The surface considered here posed a mixed chemical problem. A greasy strip along a helix offered a binder somewhere to bury aromatic side chains, but acidic residues crowded its edges, and polar groups there would lose their water on binding and need partners in return. A good binder therefore had to be oily in the middle and polar, or positively charged, at the rim. The target was a DUF1795 domain-containing protein from Brachybacterium, and the binder was a nanobody, a single antibody domain that makes contact mainly through its CDR loops. Every structure and every verdict on binding below came from computation, not from experiment.

Target sequence: MTEHEVVIPGVAEVTARVSVPATWTTELLEEPRVFVASMPSETAGPFGDNVIVSIERLGDDAPEDLEELQGLVYAQAFATVPDFYALDDRPLDVDGQEGWFRASLQTSPSGVTAINRQVFTRVGDVLITLALTSMALRDREVTELFQQVLDSLSIIVQEGEDR

Starting nanobody sequence: QVQLQESGGGLVQAGGSLRLSCAASGSISGFSSMGWYRQAPGKLRELVAAIFRSGYIFYADSVKGRFTISRDNAKNTVYLQMNSLKAEDTAVYYCNAFSNGRPPSTAYWGQGTQVTVSS

Predicted starting complex, target first:
Amino acid sequence: MTEHEVVIPGVAEVTARVSVPATWTTELLEEPRVFVASMPSETAGPFGDNVIVSIERLGDDAPEDLEELQGLVYAQAFATVPDFYALDDRPLDVDGQEGWFRASLQTSPSGVTAINRQVFTRVGDVLITLALTSMALRDREVTELFQQVLDSLSIIVQEGEDR
Amino acid sequence: QVQLQESGGGLVQAGGSLRLSCAASGSISGFSSMGWYRQAPGKLRELVAAIFRSGYIFYADSVKGRFTISRDNAKNTVYLQMNSLKAEDTAVYYCNAFSNGRPPSTAYWGQGTQVTVSS
Repeated sequence: MTEHEVVIPGVAEVTARVSVPATWTTELLEEPRVFVASMPSETAGPFGDNVIVSIERLGDDAPEDLEELQGLVYAQAFATVPDFYALDDRPLDVDGQEGWFRASLQTSPSGVTAINRQVFTRVGDVLITLALTSMALRDREVTELFQQVLDSLSIIVQEGEDR
Repeated sequence: QVQLQESGGGLVQAGGSLRLSCAASGSISGFSSMGWYRQAPGKLRELVAAIFRSGYIFYADSVKGRFTISRDNAKNTVYLQMNSLKAEDTAVYYCNAFSNGRPPSTAYWGQGTQVTVSS
């Protein structure tokens, strides 16, 4: 496991640290702006398991209640996620703060059934999301990995940089 | 089991208005949210608007200021008032309802109603 600092331009007042397997490749994408850690292509087979961390500023009209916010995320997943089917949905603590957990099925562009595990939490008007997506056949193996990745997540708020 | 039935679609000239209705066969007060999705041929499905039990309302950016979602719990019905319609609004519109915090397999969908906006 190797720790990474996640800093998203435009939302630098909130950063995160997360640990992922040392053999995984990491990248900060531009569109969408997210941190990605991916299983090496030589071991992935038909689907590369991945961890995604996003940090994004919510609009002024976003729900303030986390339960409503998670409901909106759910509703949008029905629109865009192929074969979306929720397996679990519940509150949990994320780095000592109120958060939400969702596990769901989806179909990858290559036709592979995948399981997405995500947690999210809110700091002011900033939403932090951690997601691990794995091939469904690997799910037993990655349940412990998800817990390790989640336990490593820490959220850092920078005073005086709120914009 | 709750059934959802949409009505109010049709052909309308650009700049016109339509009002969609989604009638539920049972109480809607137990759902966390109800909403409208749309899908045009060759495009991904889009969440248009949702109304939550708390009264919180979401609109897609493409419809803000033109569409209004509302509900009548006594009639078990959700409405979508669509004003200033554009050709880009042409799609099949679907009603949806689901329970909050529990994805009990109790998400319900209507059959859809066609909205066609001619220029």

Residues were numbered sequentially along each chain, not by an antibody scheme. In the starting model, the binder's CDR2 supplied Phe52 against target Gly71 and Leu72, Ser54 and Tyr56 near Glu68, and Phe58 on Leu72. From CDR3, Phe98 lay on target Tyr74 and Ala75, Asn100 hydrogen-bonded to Gln70, and Ala107 met Phe78. Framework residues completed the interface: Tyr37 and Arg45 hydrogen-bonded to the backbone of Ala75 and Phe78, and Lys64 formed a salt bridge with Asp61. This design was the first template, the reference for each variant until another replaced it.

The first variant combined Asn100 to Pro with Arg102 to Val, both in CDR3. When the pair was introduced, the complex with the target was predicted to be weaker, and the template stayed. Asn100 had hydrogen-bonded to target Gln70, whereas Arg102 had only grazed Asp89. Neither new side chain could be placed reliably. Proline's side chain cannot hydrogen-bond, which may have contributed, but the two effects were not separated.

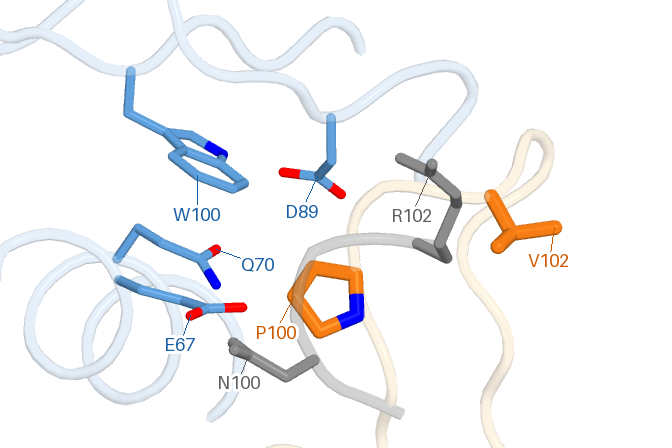
Asn100 to Pro and Arg102 to Val, with old side chains gray, new ones orange, and target Glu67, Gln70, Asp89 and Trp100 blue. Dashes in these pictures mark polar contacts in a single prediction; the text follows the consensus of the predictions, so the two can differ.

The second variant carried Gly101 to Asn, at the neighboring CDR3 position. Introduced into the binder, it gave a predicted affinity that was compromised, so the template was again retained. Gly101 had made only marginal contact with target Asp89 and Trp100, and the model gave no dependable position for Asn101. The contacts therefore did not explain the loss.

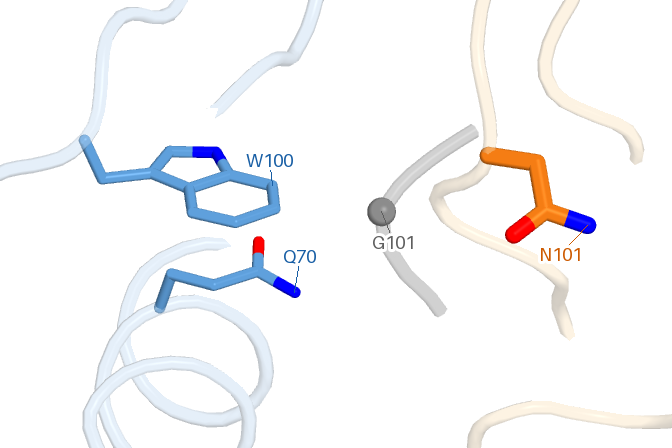
Gly101 to Asn, shown with target Gln70 and Trp100.

Tyr56 to His, in CDR2, was then paired with Gly101 to Tyr. In silico, the pair should have lowered affinity for the target greatly, and it was not adopted. The Tyr56 side chain had hydrogen-bonded to the backbone of target Asp61 and packed against Pro63 and Glu68, while Gly101 had contributed little. The smaller ring of histidine may have filled this place less well, although the poses were uncertain and the share of each substitution remained unknown.

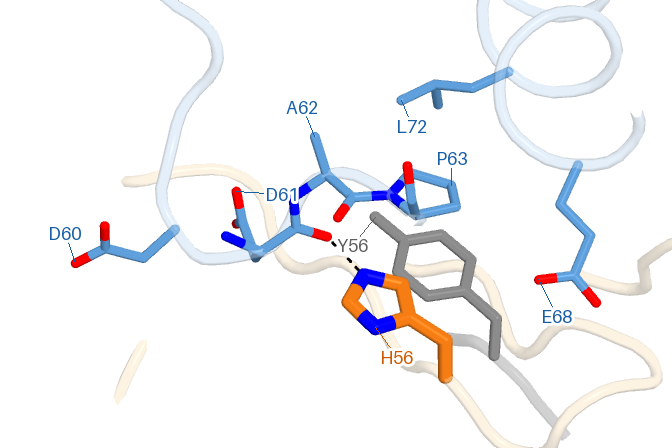
Tyr56 to His, shown with target Asp60, Asp61, Ala62, Pro63, Glu68 and Leu72.

The next variant joined Phe58 to Leu, in CDR2, with Ala107 to Val, in CDR3. Computed against the template, the outcome was strongly negative for binding, and both original residues were kept. Phe58 had covered target Leu72, and Ala107 had touched Phe78. No trustworthy arrangement emerged for either replacement. Loss of the aromatic ring at position 58 was a plausible cause, but valine at 107 could not be excluded.

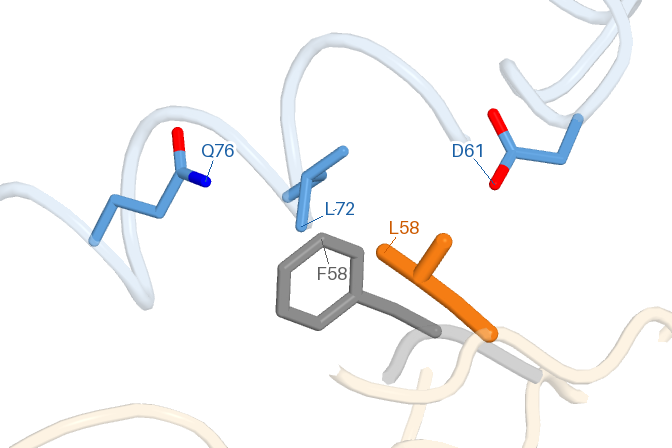
Phe58 to Leu, shown with target Asp61, Leu72 and Gln76.

Ala107 to Pro was examined alone. For this variant, predicted affinity relative to the template stayed about level, and Ala107 was left in place. Pro107 preserved the contact with target Phe78, as might be expected of another small, nonpolar side chain. Elsewhere, binder Phe98 gained contact with Phe78, while Asn100 lost its hydrogen bond to Gln70.

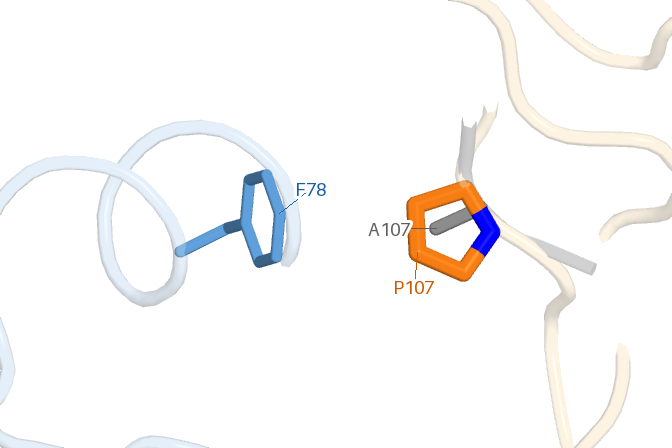
Ala107 to Pro, shown with target Phe78.

Phe58 to Trp returned to the CDR2 position that faced Leu72. When it was introduced, the complex with the target was predicted to be tighter, and Trp58 entered the template. Phe58 had rested on Leu72 alone; Trp58 covered both Leu72 and Gln76. The larger aromatic surface probably accounted for the wider contact.

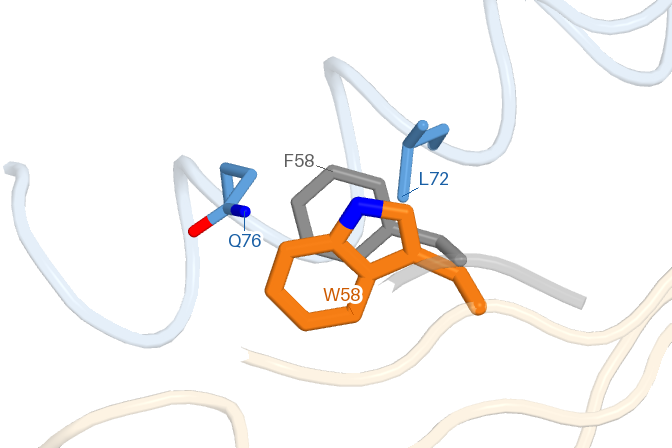
Phe58 to Trp, shown with target Leu72 and Gln76.

Ser54 to Tyr, in CDR2, was combined with Gly101 to Thr, in CDR3. Introduced into the binder, the pair gave a predicted affinity that was improved, and both substitutions were carried forward. Ser54 had hydrogen-bonded to target Glu68. Tyr54 instead lay against Glu67 and Glu68, with its own backbone hydrogen-bonded to Glu68, and Thr101 reached Glu67 and Trp100. The backbone of Tyr56 also gained a hydrogen bond to Glu68, while Tyr37 lost its contact with Ala79. Greater side-chain bulk at both positions may have helped, but this variant could not divide the credit.

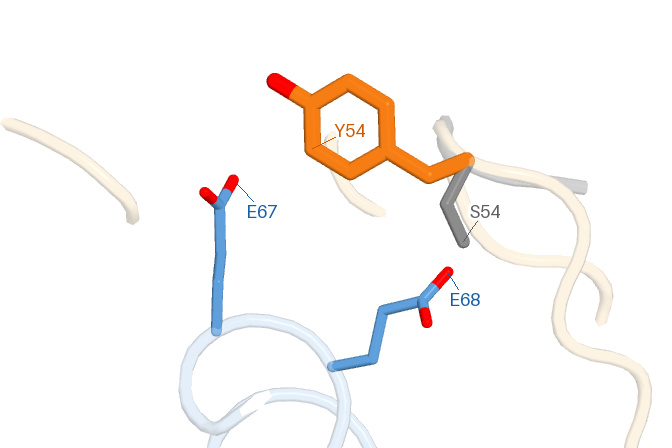
Ser54 to Tyr, shown with target Glu67 and Glu68.

Trp58 to His was then introduced into the updated template. In silico, it should have lowered affinity for the target by a wide margin, and Trp58 was retained. His58 still touched Leu72 but no longer reached Gln76. Other contacts disappeared too, among them the hydrogen bond from Arg45 to the backbone of Phe78 and the contact between Thr101 and Trp100. The smaller, more polar ring was probably a poorer cover for this partly greasy surface.

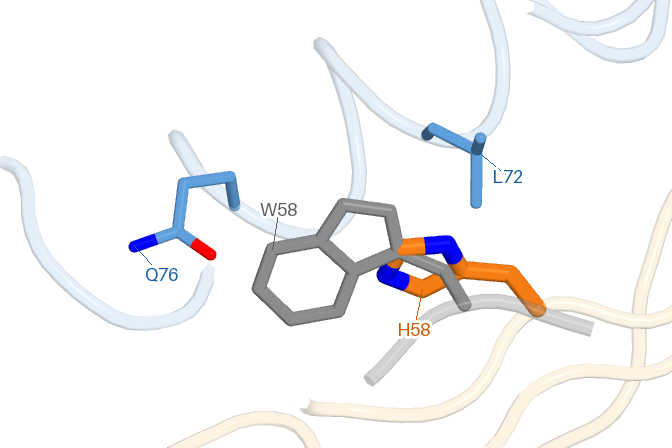
Trp58 to His, shown with target Leu72 and Gln76.

Pro103 to Asn lay in CDR3, near target Asp88 and Asp89. Computed against the template, the outcome was positive for binding, and Asn103 was adopted. Pro103 had made only slight contact with the two aspartates, and Asn103 made no stable contact of its own. The visible gain was at Asn100, which now hydrogen-bonded to Asp89. Asn103 may thus have acted indirectly, though the model did not show how.

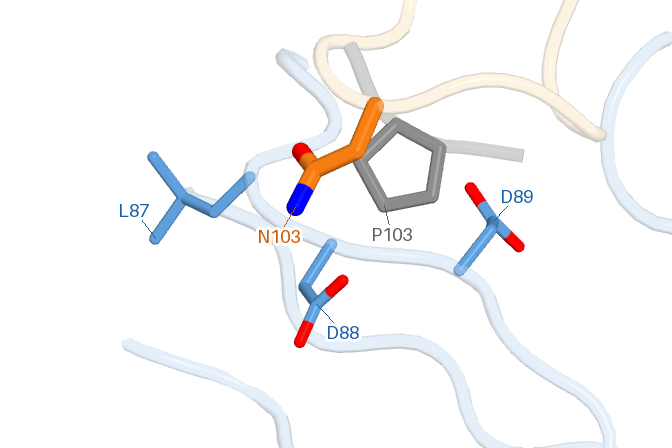
Pro103 to Asn, shown with target Leu87, Asp88 and Asp89.

Tyr54 to Ser restored the original residue at one CDR2 position while Thr101 remained. For this variant, predicted affinity relative to the template fell sharply, and Tyr54 was kept. Ser54 regained a hydrogen bond to Glu68 but gave up the packing on Glu67 and Glu68. Backbone hydrogen bonds from Gly55 and Tyr56 to Glu68 were also lost, despite new ones from Asn103 to Asp88 and Asp89. The likeliest reason was that serine was too small to cover the two glutamates. Here the value of Tyr54 was isolated, at least in this template.

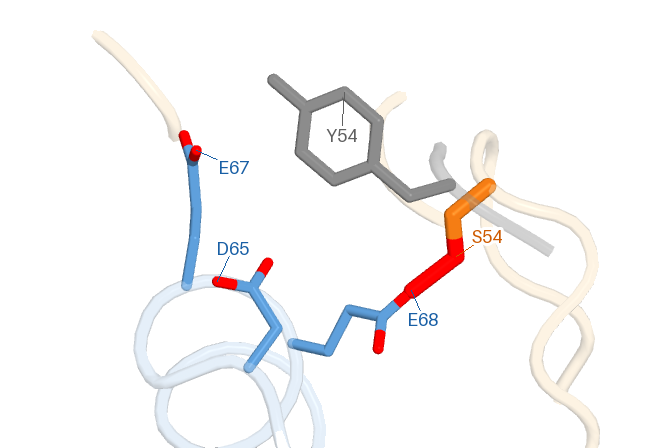
Tyr54 to Ser, shown with target Asp65, Glu67 and Glu68.

Phe52 to Gln altered another CDR2 side chain. When it was introduced, the complex with the target was predicted to be much weaker, and Phe52 stayed. Phe52 had packed against target Glu68, Gly71 and Leu72, whereas Gln52 had no well-defined pose. Exchanging an aromatic, nonpolar group for a polar one probably cost favorable burial beside Leu72.

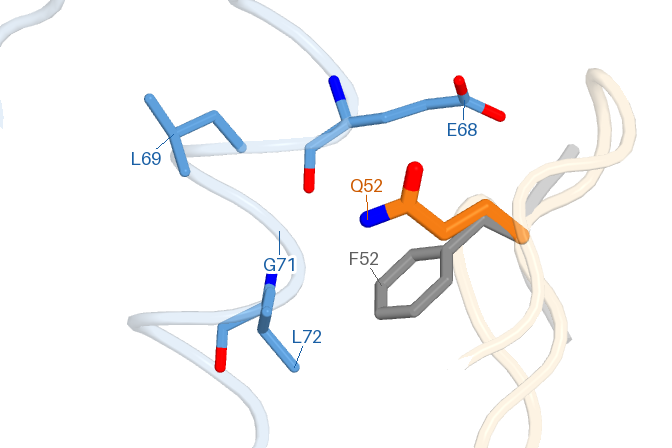
Phe52 to Gln, laid onto the earlier design's pose, with target Glu68, Leu69, Gly71 and Leu72.

Tyr54 to His and Tyr56 to Met were introduced together. The pair gave a predicted affinity that was severely compromised, and both tyrosines were retained. Tyr54 had covered Glu67 and Glu68; Tyr56 had hydrogen-bonded to the backbone of Asp61 and packed on Ala62, Pro63 and Glu68. Neither replacement settled into a credible position. Methionine cannot offer tyrosine's hydroxyl group, a possible reason for part of the loss, but the two changes were not tested separately.

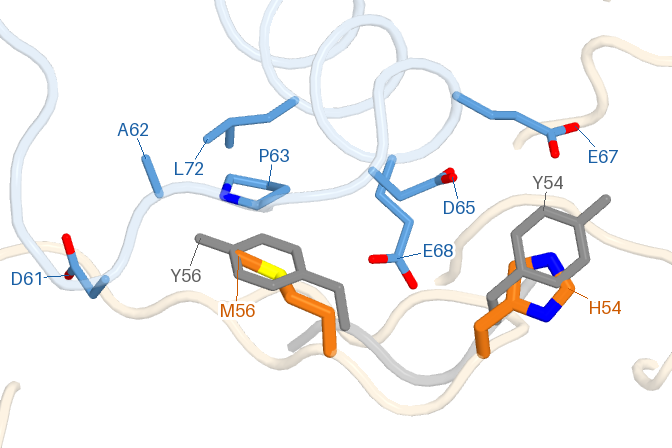
Tyr56 to Met and Tyr54 to His, shown with target Asp61, Ala62, Pro63, Asp65, Glu67, Glu68 and Leu72.

Trp58 to Met placed a flexible, nonpolar chain opposite Leu72 and Gln76. In silico, this substitution should have lowered affinity for the target substantially, and the template was unchanged. Trp58 had packed on both target residues, while the position of Met58 was left unresolved. Since methionine is itself nonpolar, the result suggested that greasiness alone did not replace the broad aromatic surface.

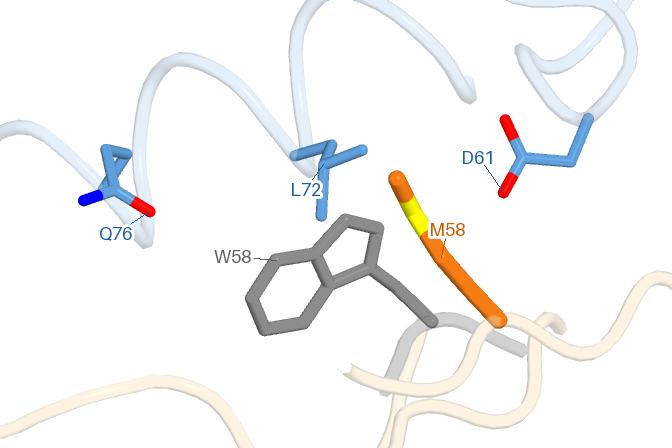
Trp58 to Met, shown with target Asp61, Leu72 and Gln76.

Arg53 to Tyr, in CDR2, accompanied Asn96 to Asp, in CDR3. Computed against the template, the outcome was strongly negative for binding, and neither substitution was taken up. Arg53 had formed a salt bridge with target Glu67; Asn96 had made only a fleeting contact with Phe78. Removing the positive charge facing Glu67 offered a reasonable explanation, but the new poses were unclear and Asp96 could have contributed.

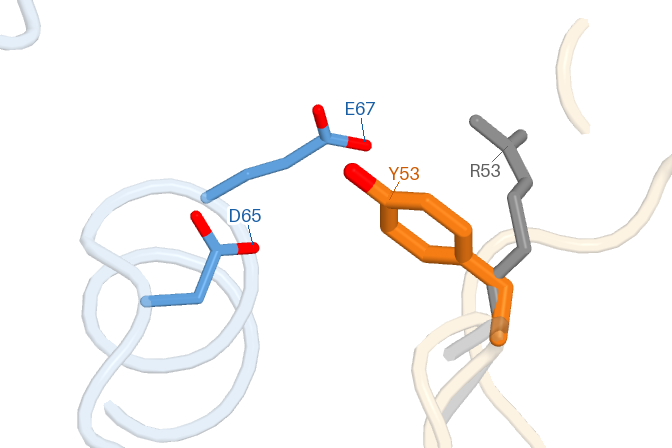
Arg53 to Tyr, laid onto the earlier design's pose, with target Asp65 and Glu67.

Phe98 to His tested the CDR3 residue at the center of the greasy strip. For this variant, predicted affinity relative to the template dropped steeply, and Phe98 was preserved. Phe98 had touched Gly71, Tyr74, Ala75 and Phe78; His98 kept only Tyr74. Tyr54 gained a hydrogen bond to Glu67, but Asn100 lost the one to Asp89. A more polar ring was probably ill suited to these largely nonpolar surroundings.

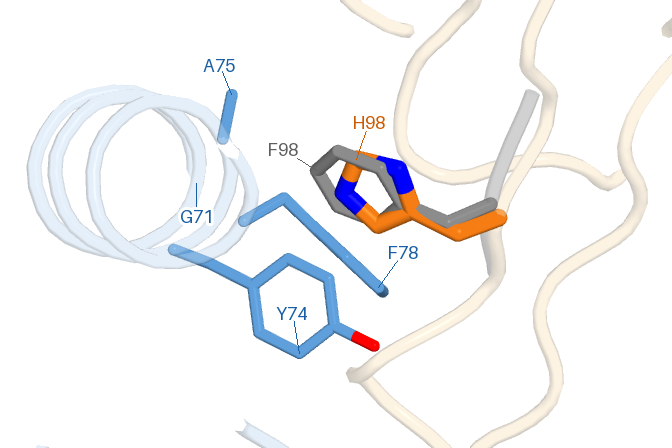
Phe98 to His, shown with target Gly71, Tyr74, Ala75 and Phe78.

Phe52 to Leu was joined by Gly55 to Ser, both in CDR2. When the two were introduced, the complex with the target was predicted to be far weaker, and the template remained as it was. Phe52 had packed on Glu68, Gly71 and Leu72, and the backbone of Gly55 had hydrogen-bonded to Glu68. The replacements had no reliable placement. Leucine's lack of an aromatic ring may have mattered, but the contribution of Ser55 was not isolated.

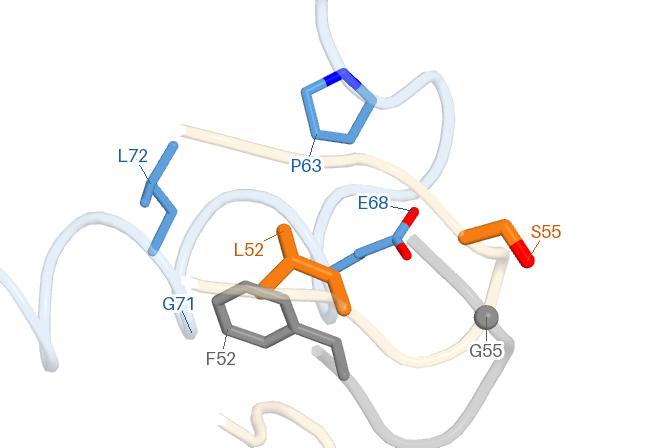
Phe52 to Leu and Gly55 to Ser, shown with target Pro63, Glu68, Gly71 and Leu72.

Trp58 to Leu was combined with Asn100 to Leu. Introduced into the binder, the pair gave a predicted affinity that was badly compromised, and both template residues were kept. Trp58 had packed on Leu72 and Gln76, while Asn100 had hydrogen-bonded to Gln70 and Asp89 and packed on Tyr74. Neither leucine was positioned with confidence. Leucine cannot replace the hydrogen bonds of asparagine, but the loss at position 58 was mixed into the same result.

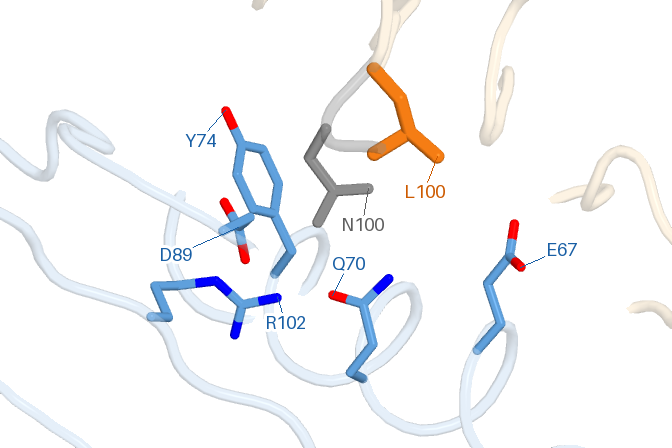
Asn100 to Leu, laid onto the earlier design's pose, with target Glu67, Gln70, Tyr74, Asp89 and Arg102.

The best design overall was therefore the template carrying Ser54 to Tyr, Phe58 to Trp, Gly101 to Thr and Pro103 to Asn. Its affinity was predicted to be far better than that of the starting nanobody.

Final nanobody sequence: QVQLQESGGGLVQAGGSLRLSCAASGSISGFSSMGWYRQAPGKLRELVAAIFRYGYIWYADSVKGRFTISRDNAKNTVYLQMNSLKAEDTAVYYCNAFSNTRNPSTAYWGQGTQVTVSS

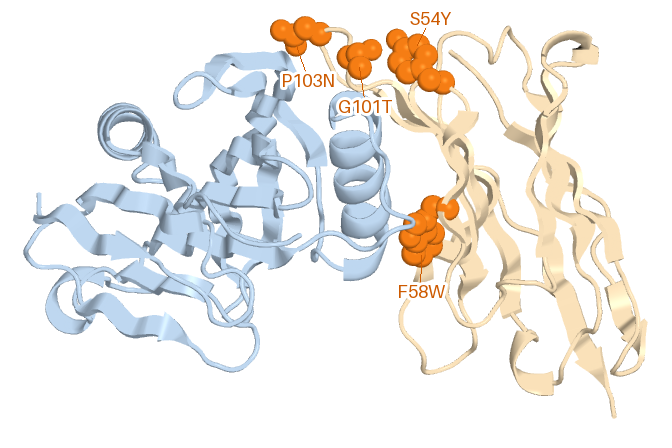
The complete final complex, with the target pale blue, the binder pale orange and the substituted side chains as orange spheres.

Taken together, the predictions favored a binder with broad aromatic groups over the greasy helix and polar or positively charged groups around it. Position 58 called for a large aromatic side chain: tryptophan surpassed phenylalanine, and histidine and methionine each fared much worse alone. Leucine appeared only in losing pairs. Phenylalanine was favored at 98 over histidine and at 52 over glutamine, with leucine at 52 doubtful because Gly55 changed too. At 54, tyrosine was clearly preferred to serine beside Glu67 and Glu68.

At the rim, the models supported keeping Tyr56, Arg53 and Asn100, which met Asp61, Glu67, and Gln70 with Asp89, respectively, but every substitution at these positions was tested in company. Small residues suited position 107, where alanine and proline were nearly equivalent. Asparagine was favored at 103 without a clear contact to explain it. Threonine was accepted at 101 alongside Tyr54, whereas asparagine there was unfavorable in the starting design. Tyr37, Arg45, Leu47, Lys64 and Trp109 also touched the target but were never varied, so retaining them was the cautious choice. Above all, the predictions advised against shrinking the aromatic residues of CDR2 or making the buried ones more polar.